# Fitting a helical minibinder to the strands and loops of TrmO

How do you hold a helix against a surface made largely of strands and loops? The site we are looking at mixes nonpolar side chains with charged ones and with exposed backbone, so a binder has to cover the greasy parts while giving the polar groups something in return for the water they lose. Our target is the bacterial tRNA (N6-threonylcarbamoyladenosine(37)-N6)-methyltransferase TrmO, and our binder is a 78-residue miniprotein that meets it with two helices.

Here is the target sequence: MNKITIEPIATICSPFCDLVNMPVQPHGAKEVYATIEFKKAYQEGLKDLDGFSHVYLIYHFHKVKEAQLRVVPFNDRTNTARGVFSTRTPMHPNSLGLSVVELVKVEDNIVTIKGVDILDGTPLIDIKPYIENFDKITTKTKSGWMKSSHDEVSKKRSDDRFVGEKK

And here is the starting binder: GKYTTRERAWLLMAESYVPYLQSLLEETGNAELVRSKLDGFLESMKRNSGMSPKQFEAAARRFRRELEDFIEAFRRAQ

Predicted complex (target, then binder):
Amino acid sequence: MNKITIEPIATICSPFCDLVNMPVQPHGAKEVYATIEFKKAYQEGLKDLDGFSHVYLIYHFHKVKEAQLRVVPFNDRTNTARGVFSTRTPMHPNSLGLSVVELVKVEDNIVTIKGVDILDGTPLIDIKPYIENFDKITTKTKSGWMKSSHDEVSKKRSDDRFVGEKK
Amino acid sequence: GKYTTRERAWLLMAESYVPYLQSLLEETGNAELVRSKLDGFLESMKRNSGMSPKQFEAAARRFRRELEDFIEAFRRAQ
């Protein structure tokens, strides 16, 4: 299989400069703004993007040193090594991240977003609009190893208690 | 106005980040944590916003004072 060469198209600037001593996500993170500064060569590709309320970001965890095929996810109370593709940990073979964020505005080559938990200086690989009619899953779902009520859809509960309690 | 697009973007980030740090203080009780996070952000703003030294120092004083006033109010309410 031949290698694929990909270059970043933008840089994500956020207030999250390091994660040292940070607790699990506190309240209010959804209101924090960040920016994406695109290389000038790609600025015309931003035309019409401001018609969308949400976008997907595909970015690179540029500080990850090694991929791992089995990992113990931070929020897994069973302390079980999971297959990496069943996690959103950074240790994937290509160290790509995926997030859905709110688009606030586009000015020149700068896109303002909010609701990010992405480290400052993170290279952006691509951006795509969130399209509800295509992307929303309306059928019954299963969540695999994440089925614990402590880790379920309540973002308030997840923000309050990410770590370690088995109940 | 007086600020470039990049400079305004960095100010907007700071303006949203300080309330987040206030909420973090309320949840953790840890004033040194929130000071450290603000210092880290301000250092990044200094390097990356394109602000003149004068513009940066004025913004930094503004946001540091805002956080310190909140820390003092939080401490007095304990």

Every structure and every effect on binding you will see is a computed estimate, and none has been measured. Each mutation is made in the binder and judged against the best design so far, which I call the reference.

## 1. S23A

We begin with S23A, and the predicted direction of binding is sharply downward. Binder Ser23, in helix 1, hydrogen-bonds to the backbone of His27 in a target loop. Alanine has no hydroxyl and keeps no steady contact, and the binder adopts a different pose. The lost bond may contribute, though with the whole binder moving we cannot be sure. We keep the starting design.

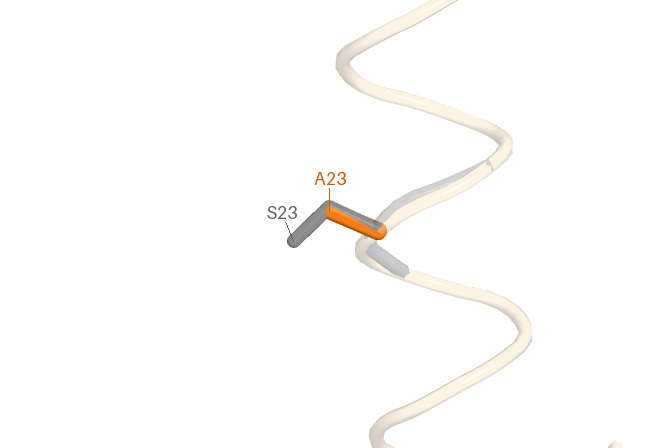
S23A, with the old binder laid onto the new pose, the old side chain gray and the new one orange; target residues, blue in these close-ups, are too distant to appear here. In every panel, a dashed line is a polar contact in that particular model; the text goes by what most predictions agree on, which may be fewer bonds.

## 2. S44N

It would seem that S44N leaves predicted affinity higher. Binder Ser44, in helix 2, hydrogen-bonds to target Asp120. Asparagine keeps that bond and also rests against target Cys17. Presumably the longer, neutral side chain fills more space while still offering the carboxylate a donor. We carry S44N forward as the new reference.

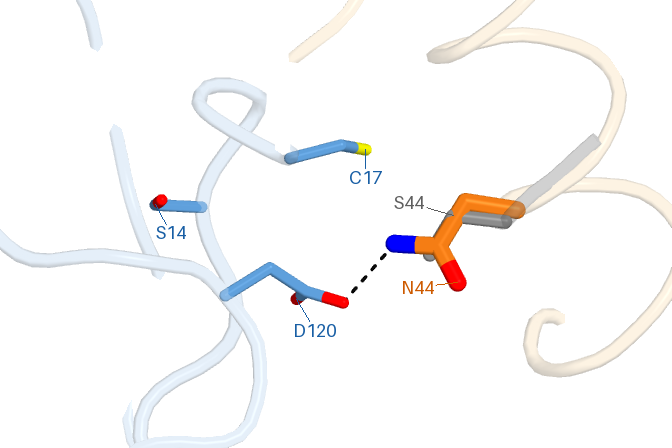
S44N beside target Ser14, Cys17 and Asp120.

## 3. Y20F

The modelled effect of Y20F on binding is strongly negative. Binder Tyr20, in helix 1, nestles among target Phe16, Met22, Pro26, Ala29 and Val32. With phenylalanine the pose changes, and the ring lands against target Glu31, Tyr33 and Lys114. We have removed only a hydroxyl, and no hydrogen bond was evident for it, so the contacts do not explain why it matters. Tyrosine stays.

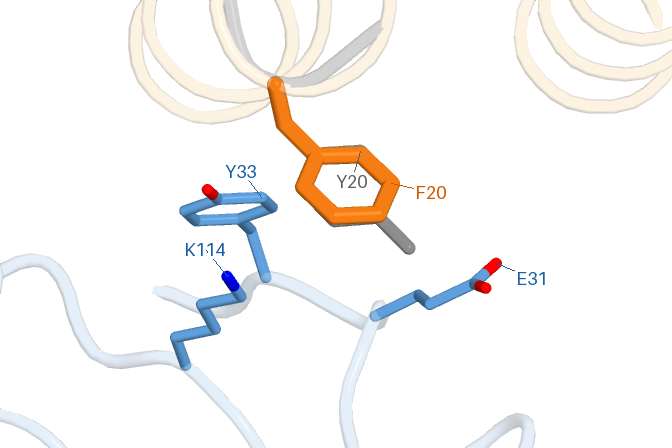
Y20F near target Glu31, Tyr33 and Lys114, with the old binder laid onto the new pose.

## 4. S16Q

S16Q, applied to this binder, is expected to yield a much looser complex. Binder Ser16, in helix 1, lies against target Val32 and Tyr33 and hydrogen-bonds to the Tyr33 backbone. Glutamine retains only the packing on Tyr33. Elsewhere, binder Tyr20 and Leu24 leave target Met22, and binder Lys37 loses its salt bridge to target Asp18. My reading is that glutamine is too long for such a close approach. We keep serine.

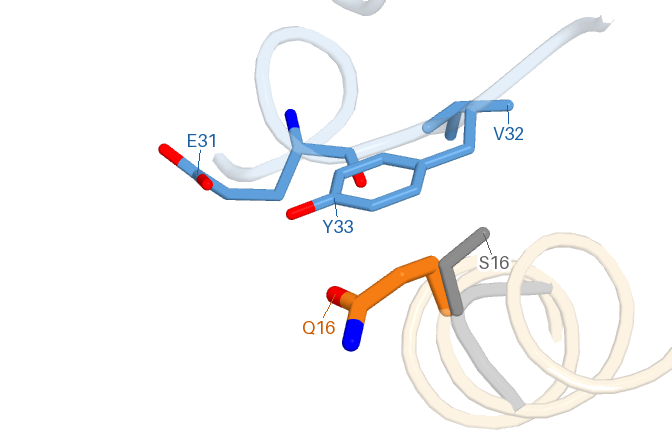
S16Q beside target Glu31, Val32 and Tyr33.

## 5. N44D

N44D, when placed in the reference, shifts predicted binding very unfavorably. Binder Asn44 touches target Cys17 and bonds to Asp120, whereas aspartate holds no steady contact. The pose shifts, and binder Arg6, Met13 and Tyr20 lose their packing on target Ile110, Thr35 and Met22, respectively. The shape is nearly the same, but we have traded a donor for a negative charge, which Asp120 probably repels. Asparagine stays.

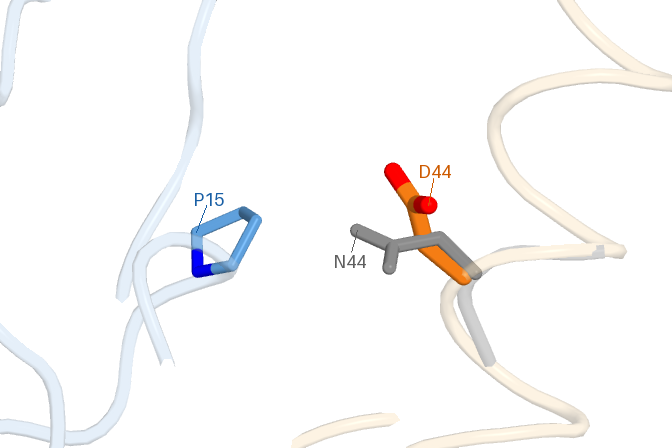
N44D near target Pro15, with the old binder laid onto the new pose.

## 6. R8E

For R8E, computed binding moves neither clearly up nor clearly down. In the reference, Arg8 of binder helix 1 forms a salt bridge with Glu107 on a target strand. Glutamate puts a like charge there instead. You might expect a penalty, but perhaps water screens this pair well enough that it counts for little. With nothing gained, we keep arginine.

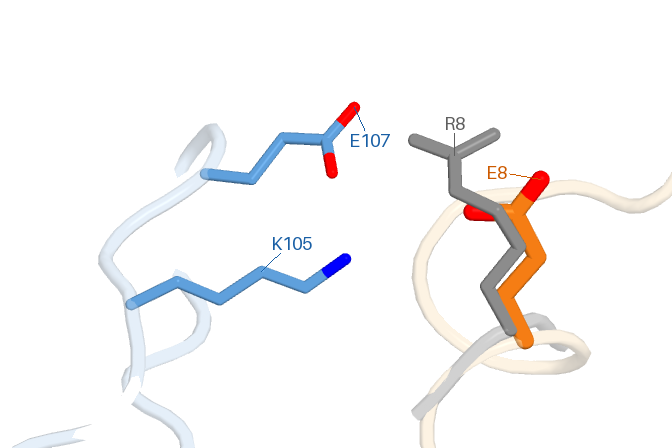
R8E beside target Lys105 and Glu107.

## 7. G40A

G40A would seem to leave modelled affinity lower. Binder Gly40, in helix 2, just grazes target Cys17. Alanine makes no steady contact, and the binder sits in a different pose. Alanine usually suits a helix better than glycine, so I suspect its methyl group lacks room against the target loop, though the contacts do not show a clash. Glycine stays.

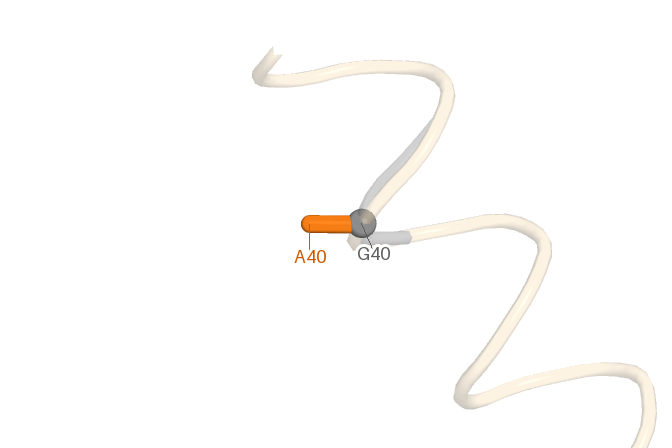
G40A, with the old binder laid onto the new pose and no target residue near enough to draw.

## 8. R8Q

The predicted effect of R8Q on binding is neutral. The salt bridge from binder Arg8 to target Glu107 disappears, and glutamine merely brushes target Lys105. Positive, negative and neutral side chains have now fared about equally here, which suggests that this bridge contributes little. The reference is unchanged.

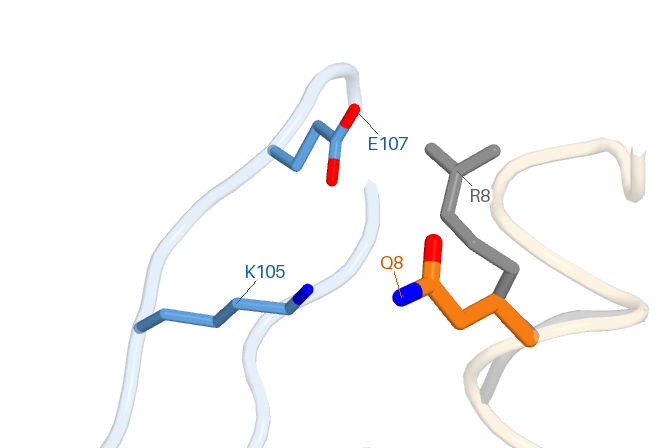
R8Q beside target Lys105 and Glu107.

## 9. E27N

Applied to the reference, E27N yields a far looser binder in the prediction. Binder Glu27, in helix 1, lies against target Pro26 and hydrogen-bonds to the backbone of target His27. Asparagine makes no lasting contact, and the pose changes. It may be too short to reach the loop, but it also lacks the charge, and this variant cannot separate the two. We keep glutamate.

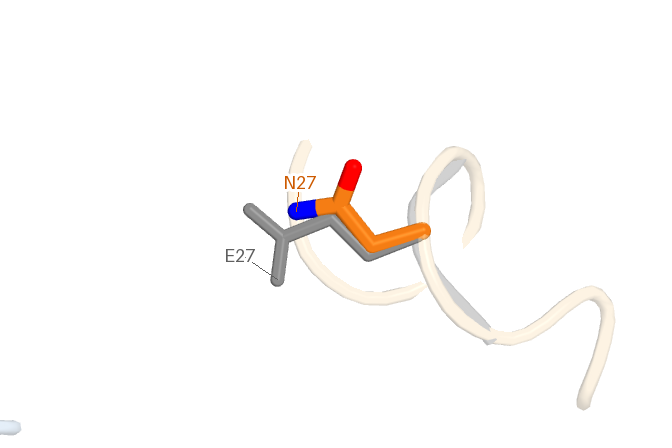
E27N, with the old binder laid onto the new pose and no target residue within drawing range.

## 10. T5W

T5W, placed in the reference, leaves expected binding about where it was. Binder Thr5, early in helix 1, touches target Glu107 and Ile110 and hydrogen-bonds to Asp108. Tryptophan does the same with the same partners. There is apparently room for a large ring, but the extra bulk finds nothing new to hold. Threonine stays.

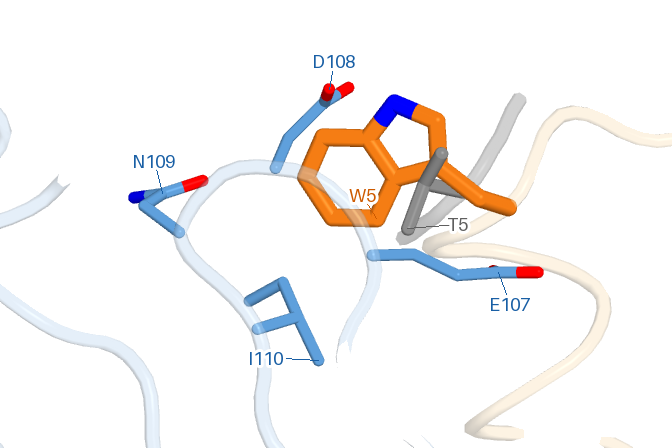
T5W beside target Glu107, Asp108, Asn109 and Ile110.

## 11. N44T

With N44T, the computed direction of binding is steeply downward. The contacts of binder Asn44 with target Cys17 and Asp120 are gone, and threonine rests on target Pro15 in a different pose. Notice that serine, also with a hydroxyl, did bond to Asp120. The likelier problem is therefore threonine's branch next to the backbone, which may crowd the site or misdirect the hydroxyl. We keep asparagine.

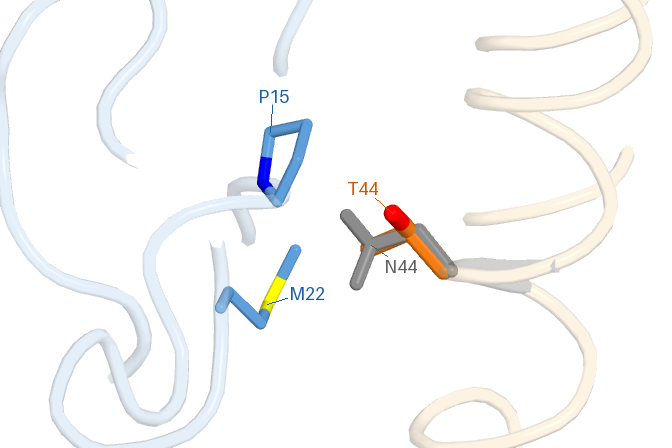
N44T near target Pro15 and Met22, with the old binder laid onto the new pose.

## 12. K37S

It would seem that K37S leaves predicted affinity much lower. Binder Lys37, in helix 2, forms a salt bridge with target Asp18, hydrogen-bonds to the backbone of Val20 and lies along Met22. Serine does none of this. The pose shifts, binder Tyr20 loses target Met22 and Pro26, and binder Leu24 also loses Met22. Lysine's long hydrocarbon stem and charged tip probably both help secure this loop, and we retain it.

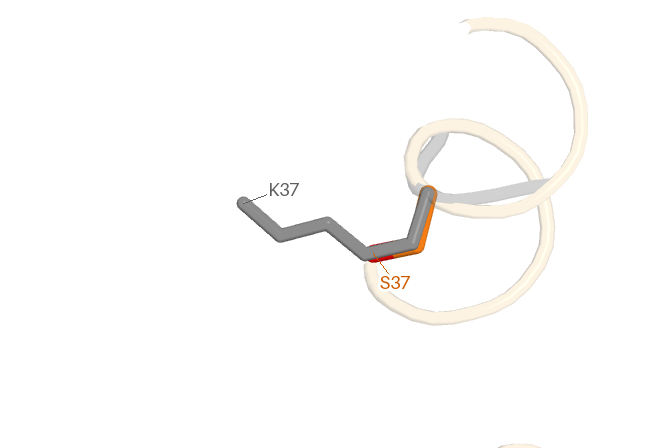
K37S, with the old binder laid onto the new pose and no target residue close enough to show.

## 13. F41Q

The effect of F41Q on modelled binding is negative. Binder Phe41, in helix 2, sits against target Pro15, and so does glutamine. Around it, binder Met13 gains target Pro15 but loses Tyr33, binder Leu24 leaves target Met22, and binder Lys37 loses its bond to the target's Val20 backbone. An aromatic face plausibly suits a proline ring better than a flexible amide does. Phenylalanine stays.

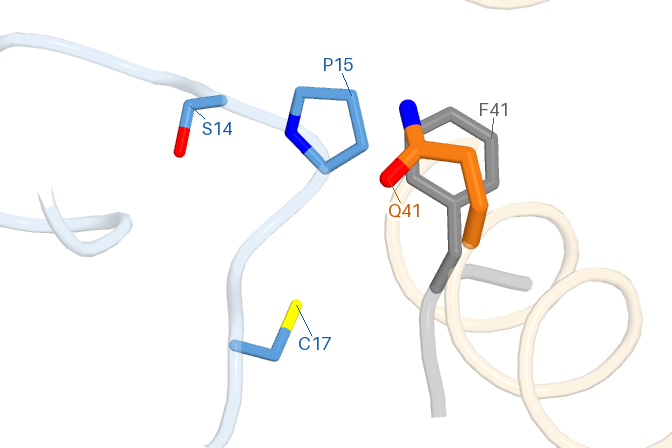
F41Q beside target Ser14, Pro15 and Cys17.

## 14. S23G

S23G, applied to this binder, is predicted to yield a looser complex. In the present reference, binder Ser23 only skims target His27, and glycine has no steady contact. Binder Leu24 and Glu27 also lose their packing on target Met22 and Pro26, respectively. Since alanine fared badly too, glycine's flexibility is unlikely to be the whole story. Both lack the hydroxyl, though such a faint contact leaves its role unclear. We keep serine.

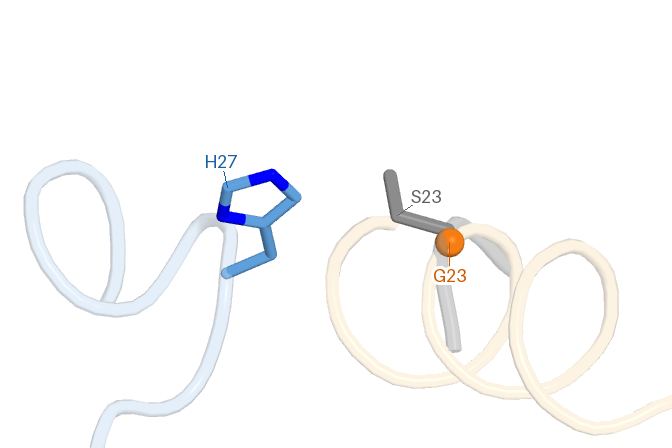
S23G beside target His27.

## 15. A9L

A9L, when placed in the reference, shifts predicted binding very favorably. Binder Ala9, in helix 1, rests on Thr35 in a target strand, and leucine keeps that partner, presumably covering more of the strand's surface. Binder Met13 gains a contact with target Pro15. There are apparent costs: binder Arg8 comes near the like charge of target Lys105, and binder Thr5 lets go of target Glu107, Asp108 and Ile110. Those seem to matter little, consistent with the tolerance we saw at both positions. We carry A9L forward.

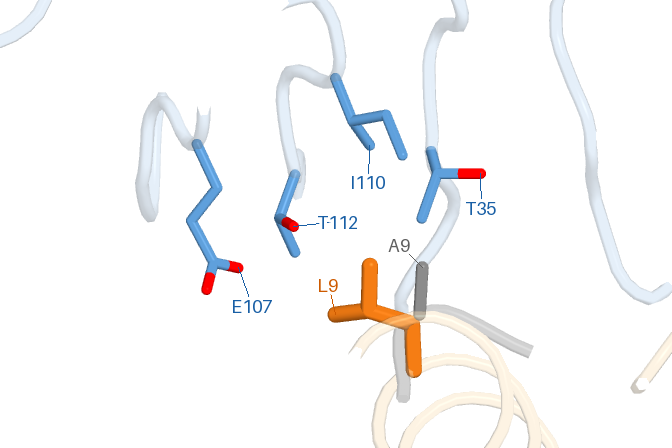
A9L among target Thr35, Glu107, Ile110 and Thr112.

## What this target wants from a binder

Our best design is A9L/S44N, with a confidently modelled interface and predicted binding far stronger than at the start.

Here is its sequence: GKYTTRERLWLLMAESYVPYLQSLLEETGNAELVRSKLDGFLENMKRNSGMSPKQFEAAARRFRRELEDFIEAFRRAQ

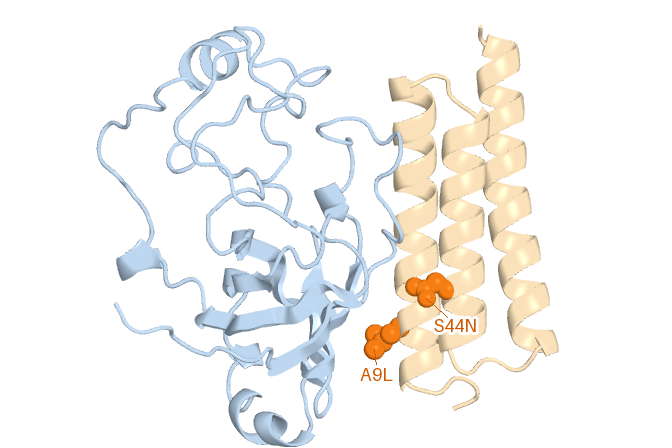
The final complex, with the target pale blue, the binder pale orange and the side chains from A9L/S44N as orange spheres.

Along binder helix 1, the predictions favor leucine over alanine at position 9, facing target Thr35, and a small donor, Ser16, against the target's Tyr33 backbone. They favor Tyr20, hydroxyl included, in the mostly nonpolar patch around target Phe16, Met22 and Val32, with Ser23 and Glu27 toward the target's His27 loop. Binder Trp10, Leu12, Met13, Tyr17 and Leu24 supply further packing, but we have not varied them.

Along helix 2, they favor the long, positive Lys37 toward target Asp18, glycine at position 40, an aromatic ring at 41 over target Pro15, and asparagine at 44 to reach target Cys17 and Asp120.

Binder positions 5 and 8 look permissive. Elsewhere, the predictions advise against extra bulk at 16 and 40, removing the hydroxyls at 20 and 23, shortening 27 or 37, a polar amide at 41, and a negative charge or a branch close to the backbone at 44.